Our target is a glycosyltransferase family 2 protein from Alteromonadales: MIGAIIVVYNPDLALAERLLTRVYNQTEHVVIVDNSPKAHDFSKVIEHYEYMHFPANLGIAAAHNHGLRYLLSIGCEYGLLLDQDSQITTDFVFRLSSLMMASKSLKQDIAAIGPSISCSFTNKTERSLIQREVFEYEELVGVTQIIASGMLIDLGFLDQIGFKDEKLFIDGVDHEWCWRARDMGLQIAKAKKIEMVHRLGDSRSKFIGVTYKVGSPIRLYYQFRNILLLSRRSYVPLYWKVRCLGLIPVRFFLNSTMQQNRLDRIRYMLYGLVDGLKGISGSYATNRR

We start from this 91-residue minibinder: MEIYYEVYKFKDKRGKRYLFLIFFSWEDEDGNIHYVNVLMELKSSDSSEVEDFVRRFIYYVRQGYSLEEIERIFGMKFYRRKSRRRRRRRR

The two are predicted to dock like this:
């Protein structure tokens, strides 16, 4: 029994409804966790779903945890995480769950399997420069981390791994969970031949071979803070720590010089660095009352 | 009716075994789409036994056997999902 969890925040309704139709036809349960100020009604496109509305925006980690707790409470074996703007094929869940089943016959204790990600803008499969491969089969590769979008989780391991770290709020949440699972001897895998298109319509920028995403200034607080918080954790991969710490000056320069709202971006980056050095976690609003 | 299939091969390096994951998909006369996977564990990398299974599976589906009947014939349990095709505008 497979349940899907979709977290939405001020969604493009056309994209979200298209995804919901596709995932509803492939799963037994759908949970929508709506972090938007205003609630949404999806009953026009899917008949049965669980809806949770949090107008104060709990962050992605808490939203995932609400979905995961619900799926556990109704006896689901697997949870599928999706972003509101992801695109999946009609056989996506069948193929991904079939690989999870095969992994059990291979005696791989796989906590989560994710797809290969392709960029809708370039139509190329993206590969993280900081992701390391740990094992390989023809159809599956063991990796250190995967993103939440398209992640199929074996819910039977949640007692052992625990839920997402809500103190991170948004950035690094899925990676931290993956690293924690691996620290406990479980595996994280990527399906090599199952692709998902990600981030339709978002712009990306490059500087000297580094790709970065343009986002709201407040997200820089979490990005910079969480690099420092995560770098203190023993189970976080050394290659990730070195790369992310070393790129702090580059990311600071790019966001302070080549983007709109420069003063706000500088403030958020500095607040993030200060809080990260102090070990302060949680939401920005709580930390700045 | 047209039955699509794909075969994935995994080598278990520890046990000198091969795991074959076979995907089947087809649309029935009512417009429902069927998805079936079968796991076969073999000692050899030779796929002839898998090809024979695929041919026989397709034959039984085309003859109108239920998946339960086919499971009994092969002495196997299939992982299966069924997706209802929307008659109006989806293909």
């Amino acid at each position: 029994m497979i349940g899907a969890i979709i977290v939405v925040y001020n969604p493009d309704l056309a994209l979200a409804e298209r995804l919901l139709t596709r995932v509803y036809n492939q799963t037994e349960h759908v949970v929508i966790v709506d972090n938007s100020p205003k609630a949404h009604d999806f009953s026009k496109v899917i008949e049965h779903y669980e809806y949770m509305h949090f107008p104060a925006n709990l962050g992605i980690a808490a939203a995932h945890n609400h979905g995961l707790r619900y799926l556990l409470s109704i006896g689901c074996e697997y949870g599928l995480l999706l972003d509101q703007d992801s695109q999946i094929t009609t056989d996506f869940v069948f193929r991904l769950s079939s690989l999870m089943m095969a992994s059990k016959s291979l005696k791989q204790d796989i906590a989560a399997i994710g797809p290969s990600i392709s960029c809708s803008f370039t139509n190329k499969t993206e590969r993280s420069l900081i992701q390391r491969e740990v094992f390989e089969y023809e159809e599956l590769v063991g990796v250190t981390q995967i993103i939440a979008s398209g992640m199929l989780i074996d819910l039977g391991f949640l007692d052992q791994i625990g839920f997402k770290d809500e103190k991170l709020f948004i950035d690094g949440v899925d990676h931290e969970w993956c690293w924690r699972a691996r620290d406990m001897g479980l595996q994280i895998a990527k399906a090599k031949k199952i692709e998902m298109v990600h981030r339709l319509g978002d712009s990306r920028s490059k500087f000297i071979g580094v790709t970065y995403k343009v986002g709201s200034p407040i997200r820089l607080y979490y990005q910079f803070r969480n690099i420092l918080l995560l770098s203190r954790r023993s189970y976080v991969p050394l290659y990730w720590k070195v790369r992310c710490l070393g790129l702090i000056p580059v990311r600071f320069f790019l966001n302070s010089t080549m983007q709109q709202n420069r003063l706000d971006r500088i403030r958020y980056m500095l607040y993030g660095l200060v809080d990260g050095l102090k070990g302060i976690s949680g939401s920005y609003a709580t930390n700045r009352r | 009716m047209e039955i699509y299939y794909e075969v994935y091969k995994f080598k278990d390096k520890r046990g000198k075994r091969y795991l074959f994951l076979i995907f089947f998909s087809w649309e029935d006369e009512d417009g429902n789409i069927h998805y079936v996977n079968v796991l076969m564990e073999l000692k050899s990398s030779d796929s002839s036994e898998v090809e024979d299974f695929v041919r026989r599976f397709i034959y039984y589906v085309r003859q109108g056997y239920s998946l339960e009947e086919i499971e009994r014939i092969f002495g196997m349990k299939f992982y299966r999902r069924k997706s209802r095709r929307r008659r109006r505008r989806r293909r």

The binder lays four strands across a target helix carrying F94, R95, S98, M101, A102, S105 and L106, with target loops on either side. Every structure and binding change here is computed, and none is confirmed by measurement. Each mutant is made from the best design so far, our working design.

## F10Y

We begin with F10Y, at a ring resting against target L106, Y137 and E139. On this prediction, the mutation would weaken binding. No reliable pose emerges, so we can only suspect that the added hydroxyl fits poorly.

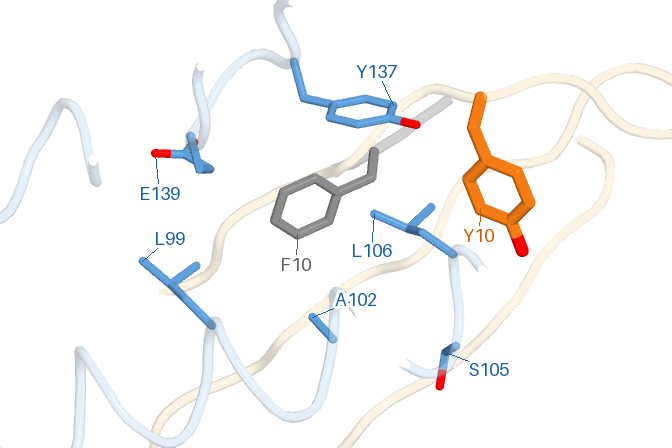
F10Y overlaid on the earlier pose, with the old side chain gray, the new one orange, and target residues including L106, Y137 and E139 blue. In every panel, a dashed line is a polar contact in that particular model; the text follows the consensus of the predictions, so the two can differ.

## Y8D

Binder Y8 hydrogen-bonds to target R95 and touches E139. After Y8D, predicted affinity is lower. The pose is uncertain, but aspartate may be repelled by target E139.

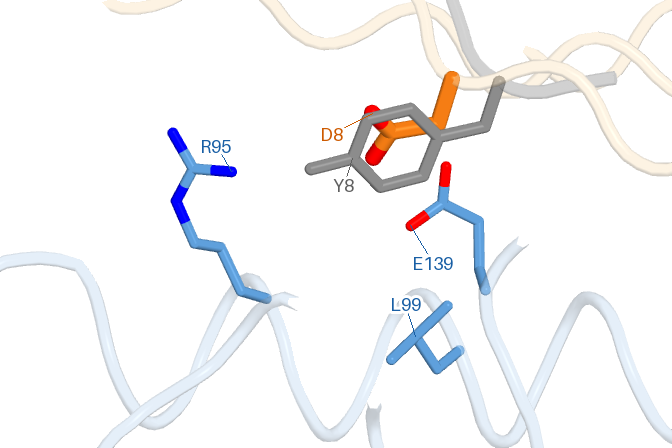
Y8D beside target R95, L99 and E139.

## Y8R

Y8R puts the opposite charge between those same target residues. If it goes ahead, the working design is predicted to remain the better binder. Placement is again unclear; perhaps target R95 now supplies the repulsion.

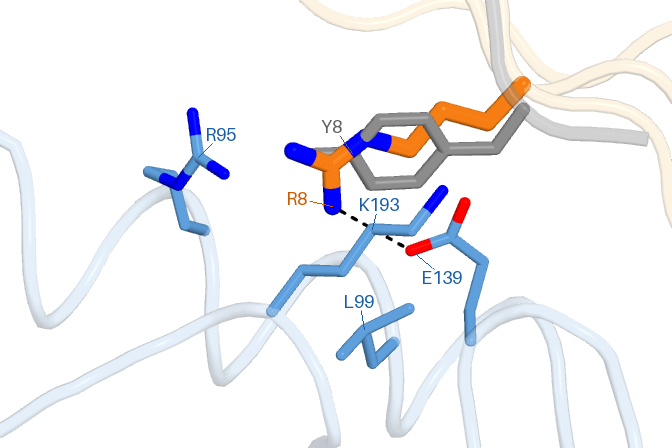
Y8R with target R95, E139 and K193.

## K9E/F23V/N37L

Binder K9 grazes target E138, F23 covers target F94, R95 and S98, and N37 touches F94 and hydrogen-bonds to S98. With K9E/F23V/N37L, binding is expected to decrease. Lost packing and hydrogen bonding are plausible causes, though we have no dependable pose.

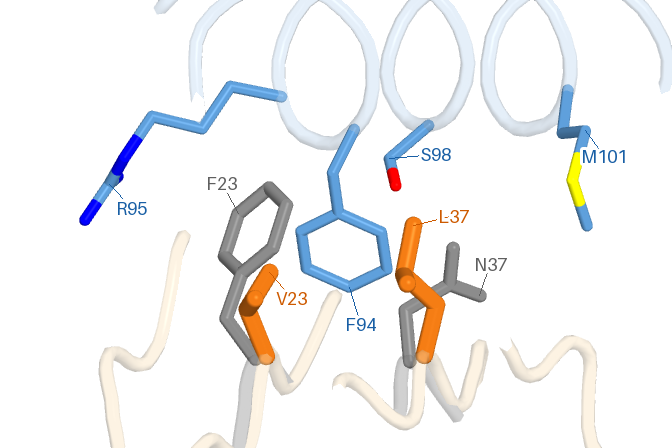
F23V/N37L overlaid on the earlier pose, near target F94, R95 and S98.

## L39Q

Binder L39 leans on target A102. The L39Q mutant is predicted to bind far more avidly than the working design. Glutamine hydrogen-bonds to target S105, suggesting that this spot rewards a polar tip with enough reach. We carry L39Q forward.

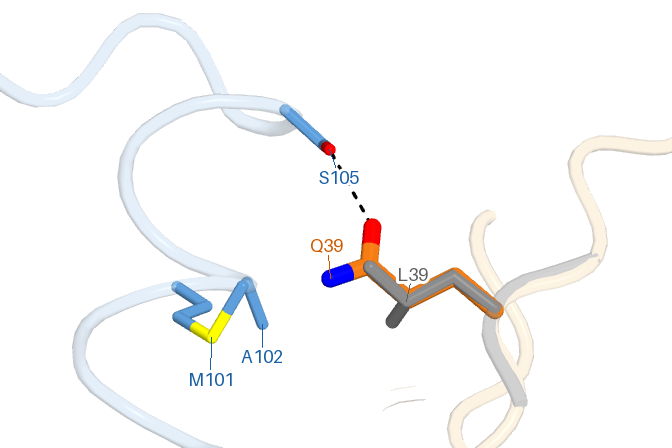
L39Q beside target M101, A102 and S105.

## F23M

F23M replaces the ring lying over target F94, R95 and S98. Against the working design, it raises predicted affinity. Methionine keeps those partners and adds target L99, probably because a flexible chain follows the helix more closely. We keep F23M too.

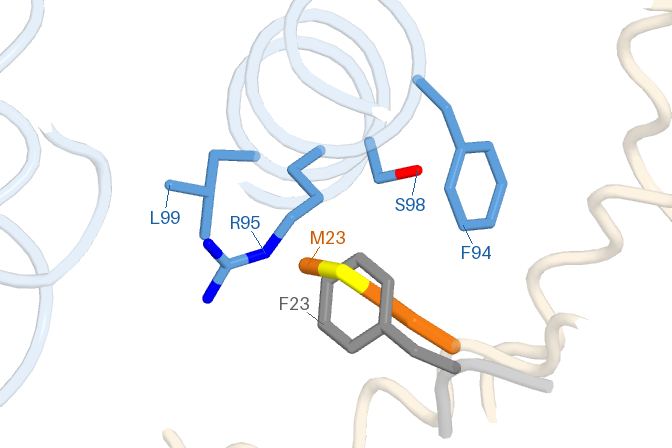
F23M with target F94, R95, S98 and L99.

## Y8L/F10M/M23Q

Y8L/F10M/M23Q changes that methionine, the tyrosine bonded to target R95, and the phenylalanine now against target L106, Y137 and L140. On this prediction, binding would be much weaker. The complex cannot be placed reliably. Removing two rings while making position 23 polar may erode the hydrophobic contact.

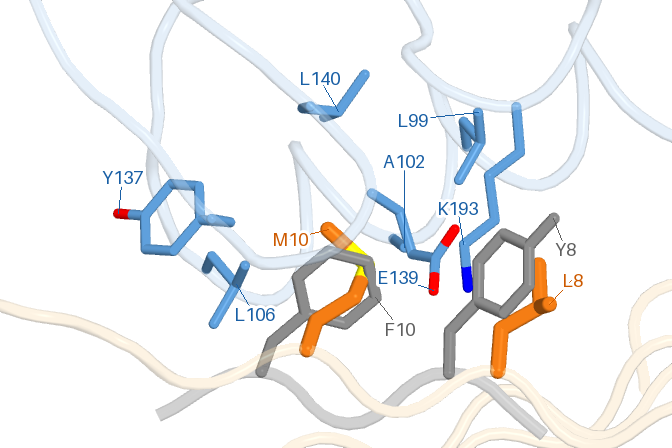
Y8L/F10M near target L99, L106, Y137 and E139.

## F10M/Y35W

F10M returns, paired with Y35W; binder Y35 touches target D91 and F94 and hydrogen-bonds to the T90 backbone. After both mutations, computed affinity is lower. M10 contacts target A102 and L106 but leaves Y137 and L140, while W35 keeps the packing without the bond. Either loss could matter.

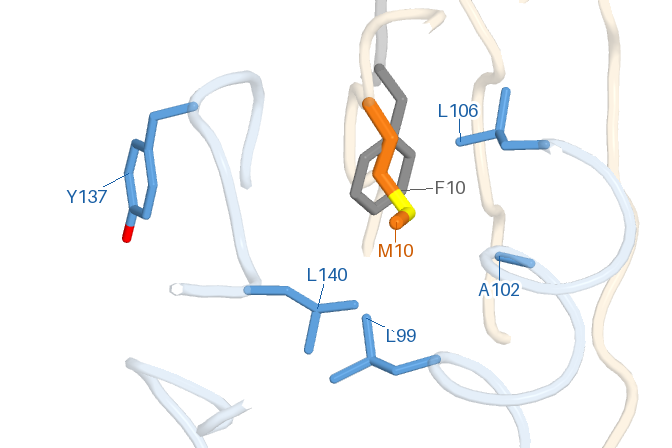
F10M among target A102, L106, Y137 and L140.

## R84N

Binder R84, in a loop, hydrogen-bonds with target Y24, N25, T27 and E28. If R84N goes ahead, it is predicted to roughly match the working design. Asparagine only brushes target N25, so arginine's network may contribute little overall. We retain R84.

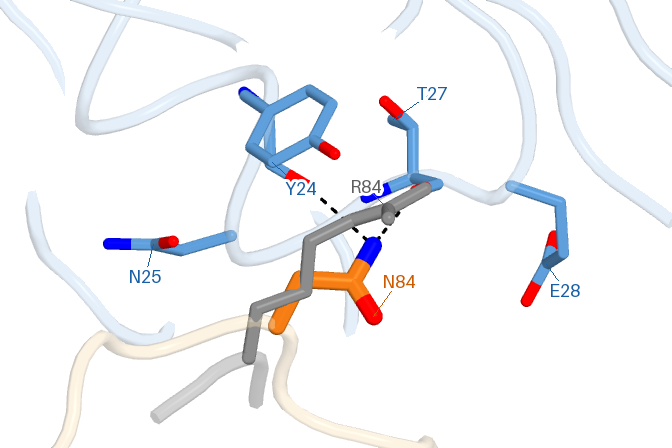
R84N near target Y24, N25, T27 and E28.

## R14V/Q39S

Binder R14 rests on target K107, and Q39 bonds to target S105. With R14V/Q39S, binding is expected to fall sharply. Neither replacement holds a lasting contact. Serine is probably too short to reach, although R14V may share the blame.

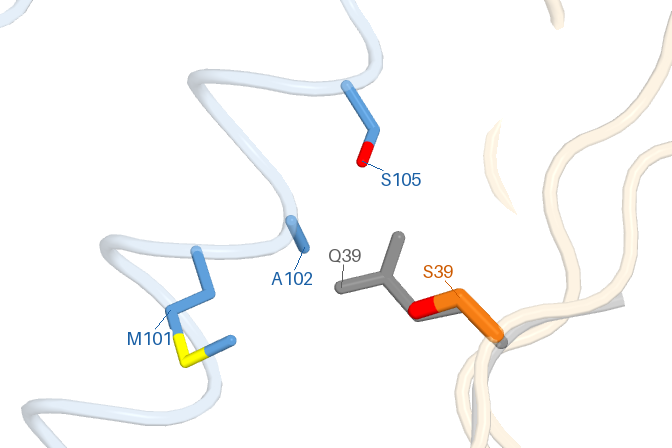
Q39S with target M101, A102 and S105.

## D12Q/K13R/L19F

Binder D12 grazes target L106, K13 has no regular partner, and L19 meets target A102 and L106. D12Q/K13R/L19F is predicted to bind less avidly. Yet Q12 now packs against target L106 and F19 adds target S105, while R13 stays free. Apart from a hydrogen bond lost at binder R84, the contacts offer little explanation.

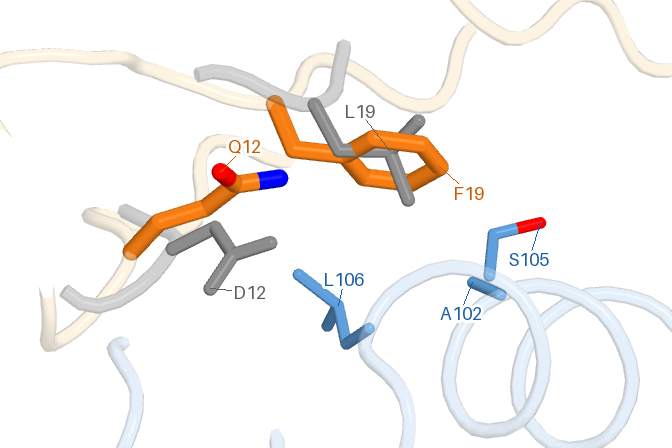
D12Q/L19F beside target A102, S105 and L106.

## E6D/V36L/R84Y

Binder E6 forms a salt bridge with target R95, V36 skims target F94, and R84 holds its network around target N25. E6D/V36L/R84Y keeps predicted affinity near baseline. D6 loses the bridge, L36 stays marginal and Y84 touches target N25. Those polar contacts may be dispensable, unless the changes offset each other. The working design stands.

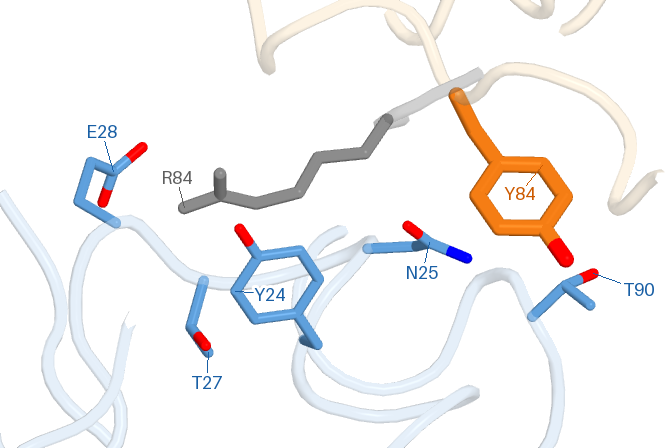
R84Y near target Y24, N25 and T90.

## Y8R/Y79I/R81L

Y8R returns at the contact with target R95, joined by Y79I/R81L. Binder Y79 touches target M101; R81 pairs with target E28, bonds to the Q26 backbone and touches I2 and F94. On this prediction, binding would weaken. R8 pairs with target E139 but sits near positive R95 and K193. I79 keeps target M101, and L81 keeps only target F94. Both repulsion and lost polar contacts could contribute.

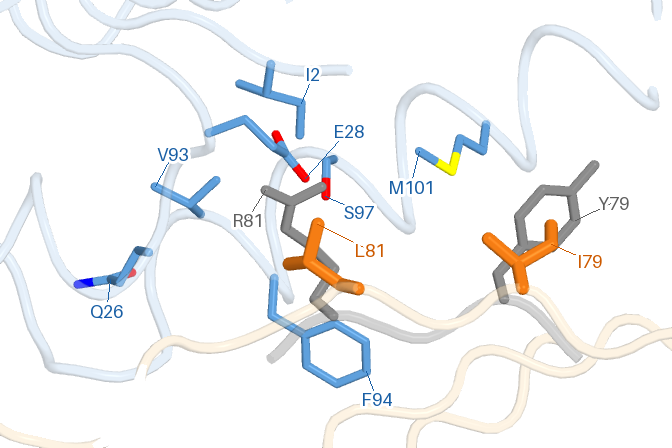
Y79I/R81L with target Q26, E28, F94 and M101.

## Y8L/Y35F/E41F

Binder Y8 and Y35 hydrogen-bond to target R95 and T90 respectively, while E41 has no stable contact. After Y8L/Y35F/E41F, predicted affinity is higher. Both bonds disappear, but L8 still touches target E139, F35 keeps target D91 and F94, and F41 gains target S105. The new packing may help, though no mutation is isolated. All three go forward.

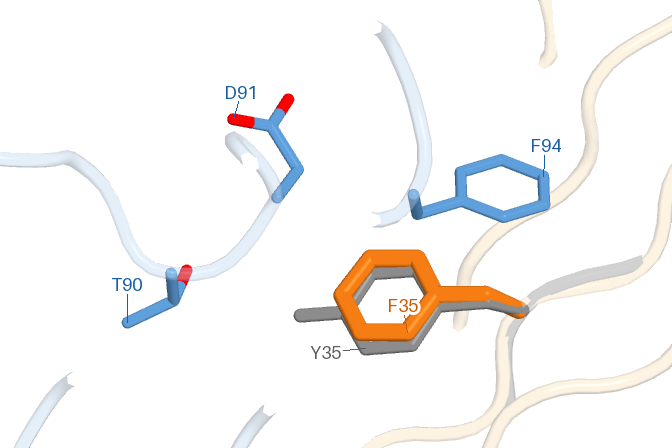
Y35F beside target T90, D91 and F94.

## K11Q/R84S

Binder K11 brushes target Y137, and R84 bonds with target Y24 and N25. If K11Q/R84S goes ahead, it is expected to about equal the working design. The pose shifts, with Q11 grazing target L106 and S84 grazing target N25. Position 84 again seems tolerant, and we keep neither mutation.

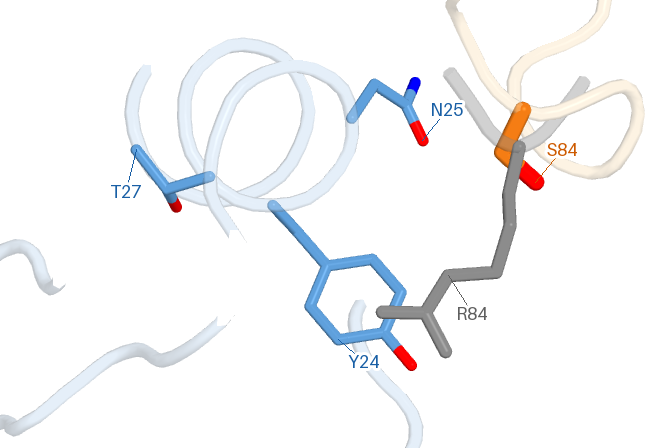
R84S near target Y24, N25 and T27.

## Q39W

Q39W replaces the glutamine bonded to target S105. Binding is expected to decrease greatly. Tryptophan also bonds to that serine and touches target M101, but binder L19 loses target A102. So the bond alone seems insufficient, and bulk may disturb the neighbouring packing.

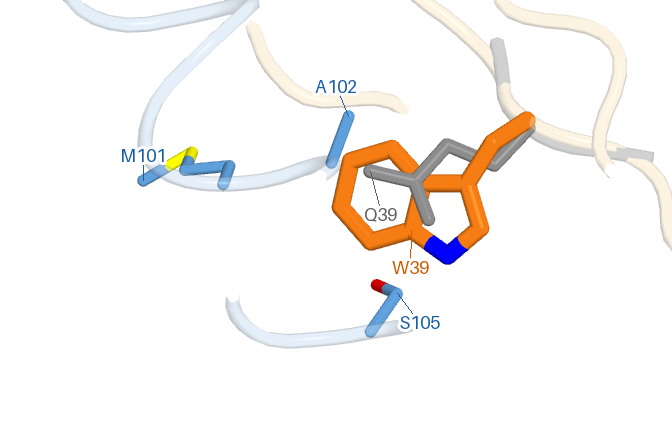
Q39W beside target M101, A102 and S105.

## N37S/S83V

Binder N37 touches target F94 and bonds to S98, while S83 bonds to the target N25 backbone. N37S/S83V is predicted to bind more avidly. S37 preserves both interactions with a smaller side chain, and V83 trades its bond for packing against target N25 and T90. Either could improve the fit, and we keep both.

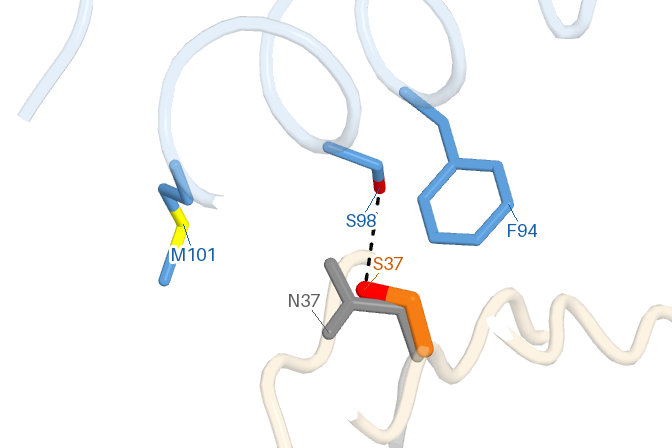
N37S with target F94, S98 and M101.

## What this target wants

Our best design carries Y8L/F23M/Y35F/N37S/L39Q/E41F/S83V and is predicted to bind far better than the start: MEIYYEVLKFKDKRGKRYLFLIMFSWEDEDGNIHFVSVQMFLKSSDSSEVEDFVRRFIYYVRQGYSLEEIERIFGMKFYRRKVRRRRRRRR

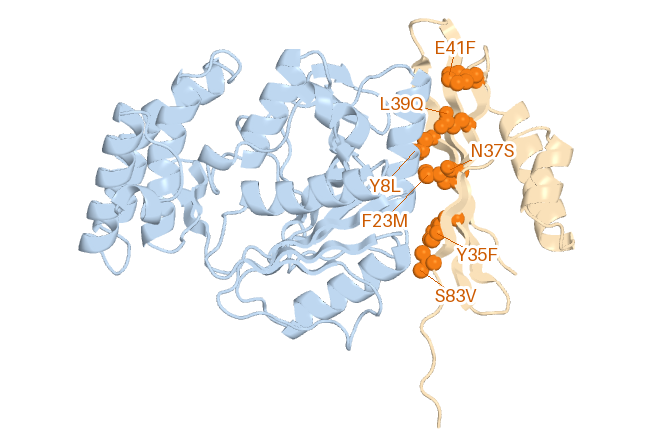
The final complex, with the target pale blue, the binder pale orange, and side chains that differ from the start as orange spheres.

The predictions favor close packing along the target helix, with polar groups facing its serines. Our clearest evidence is for glutamine at binder position 39, reaching target S105, and flexible, hydrophobic methionine at 23, against target F94 and R95.

From combined mutations, they also favor a small hydrogen-bonding residue at binder position 37, facing target S98, and nonpolar side chains at 8, 35, 41 and 83. They support keeping binder F10 against target L106 and Y137 and, less directly, keeping binder L19, Y79 and R81, the last paired with target E28. Binder position 84 appears permissive.

They disfavor either charge at binder position 8, tyrosine at 10, and tryptophan or probably a short side chain at 39. On this surface, how well a side chain fits seems to matter more than how many contacts it makes.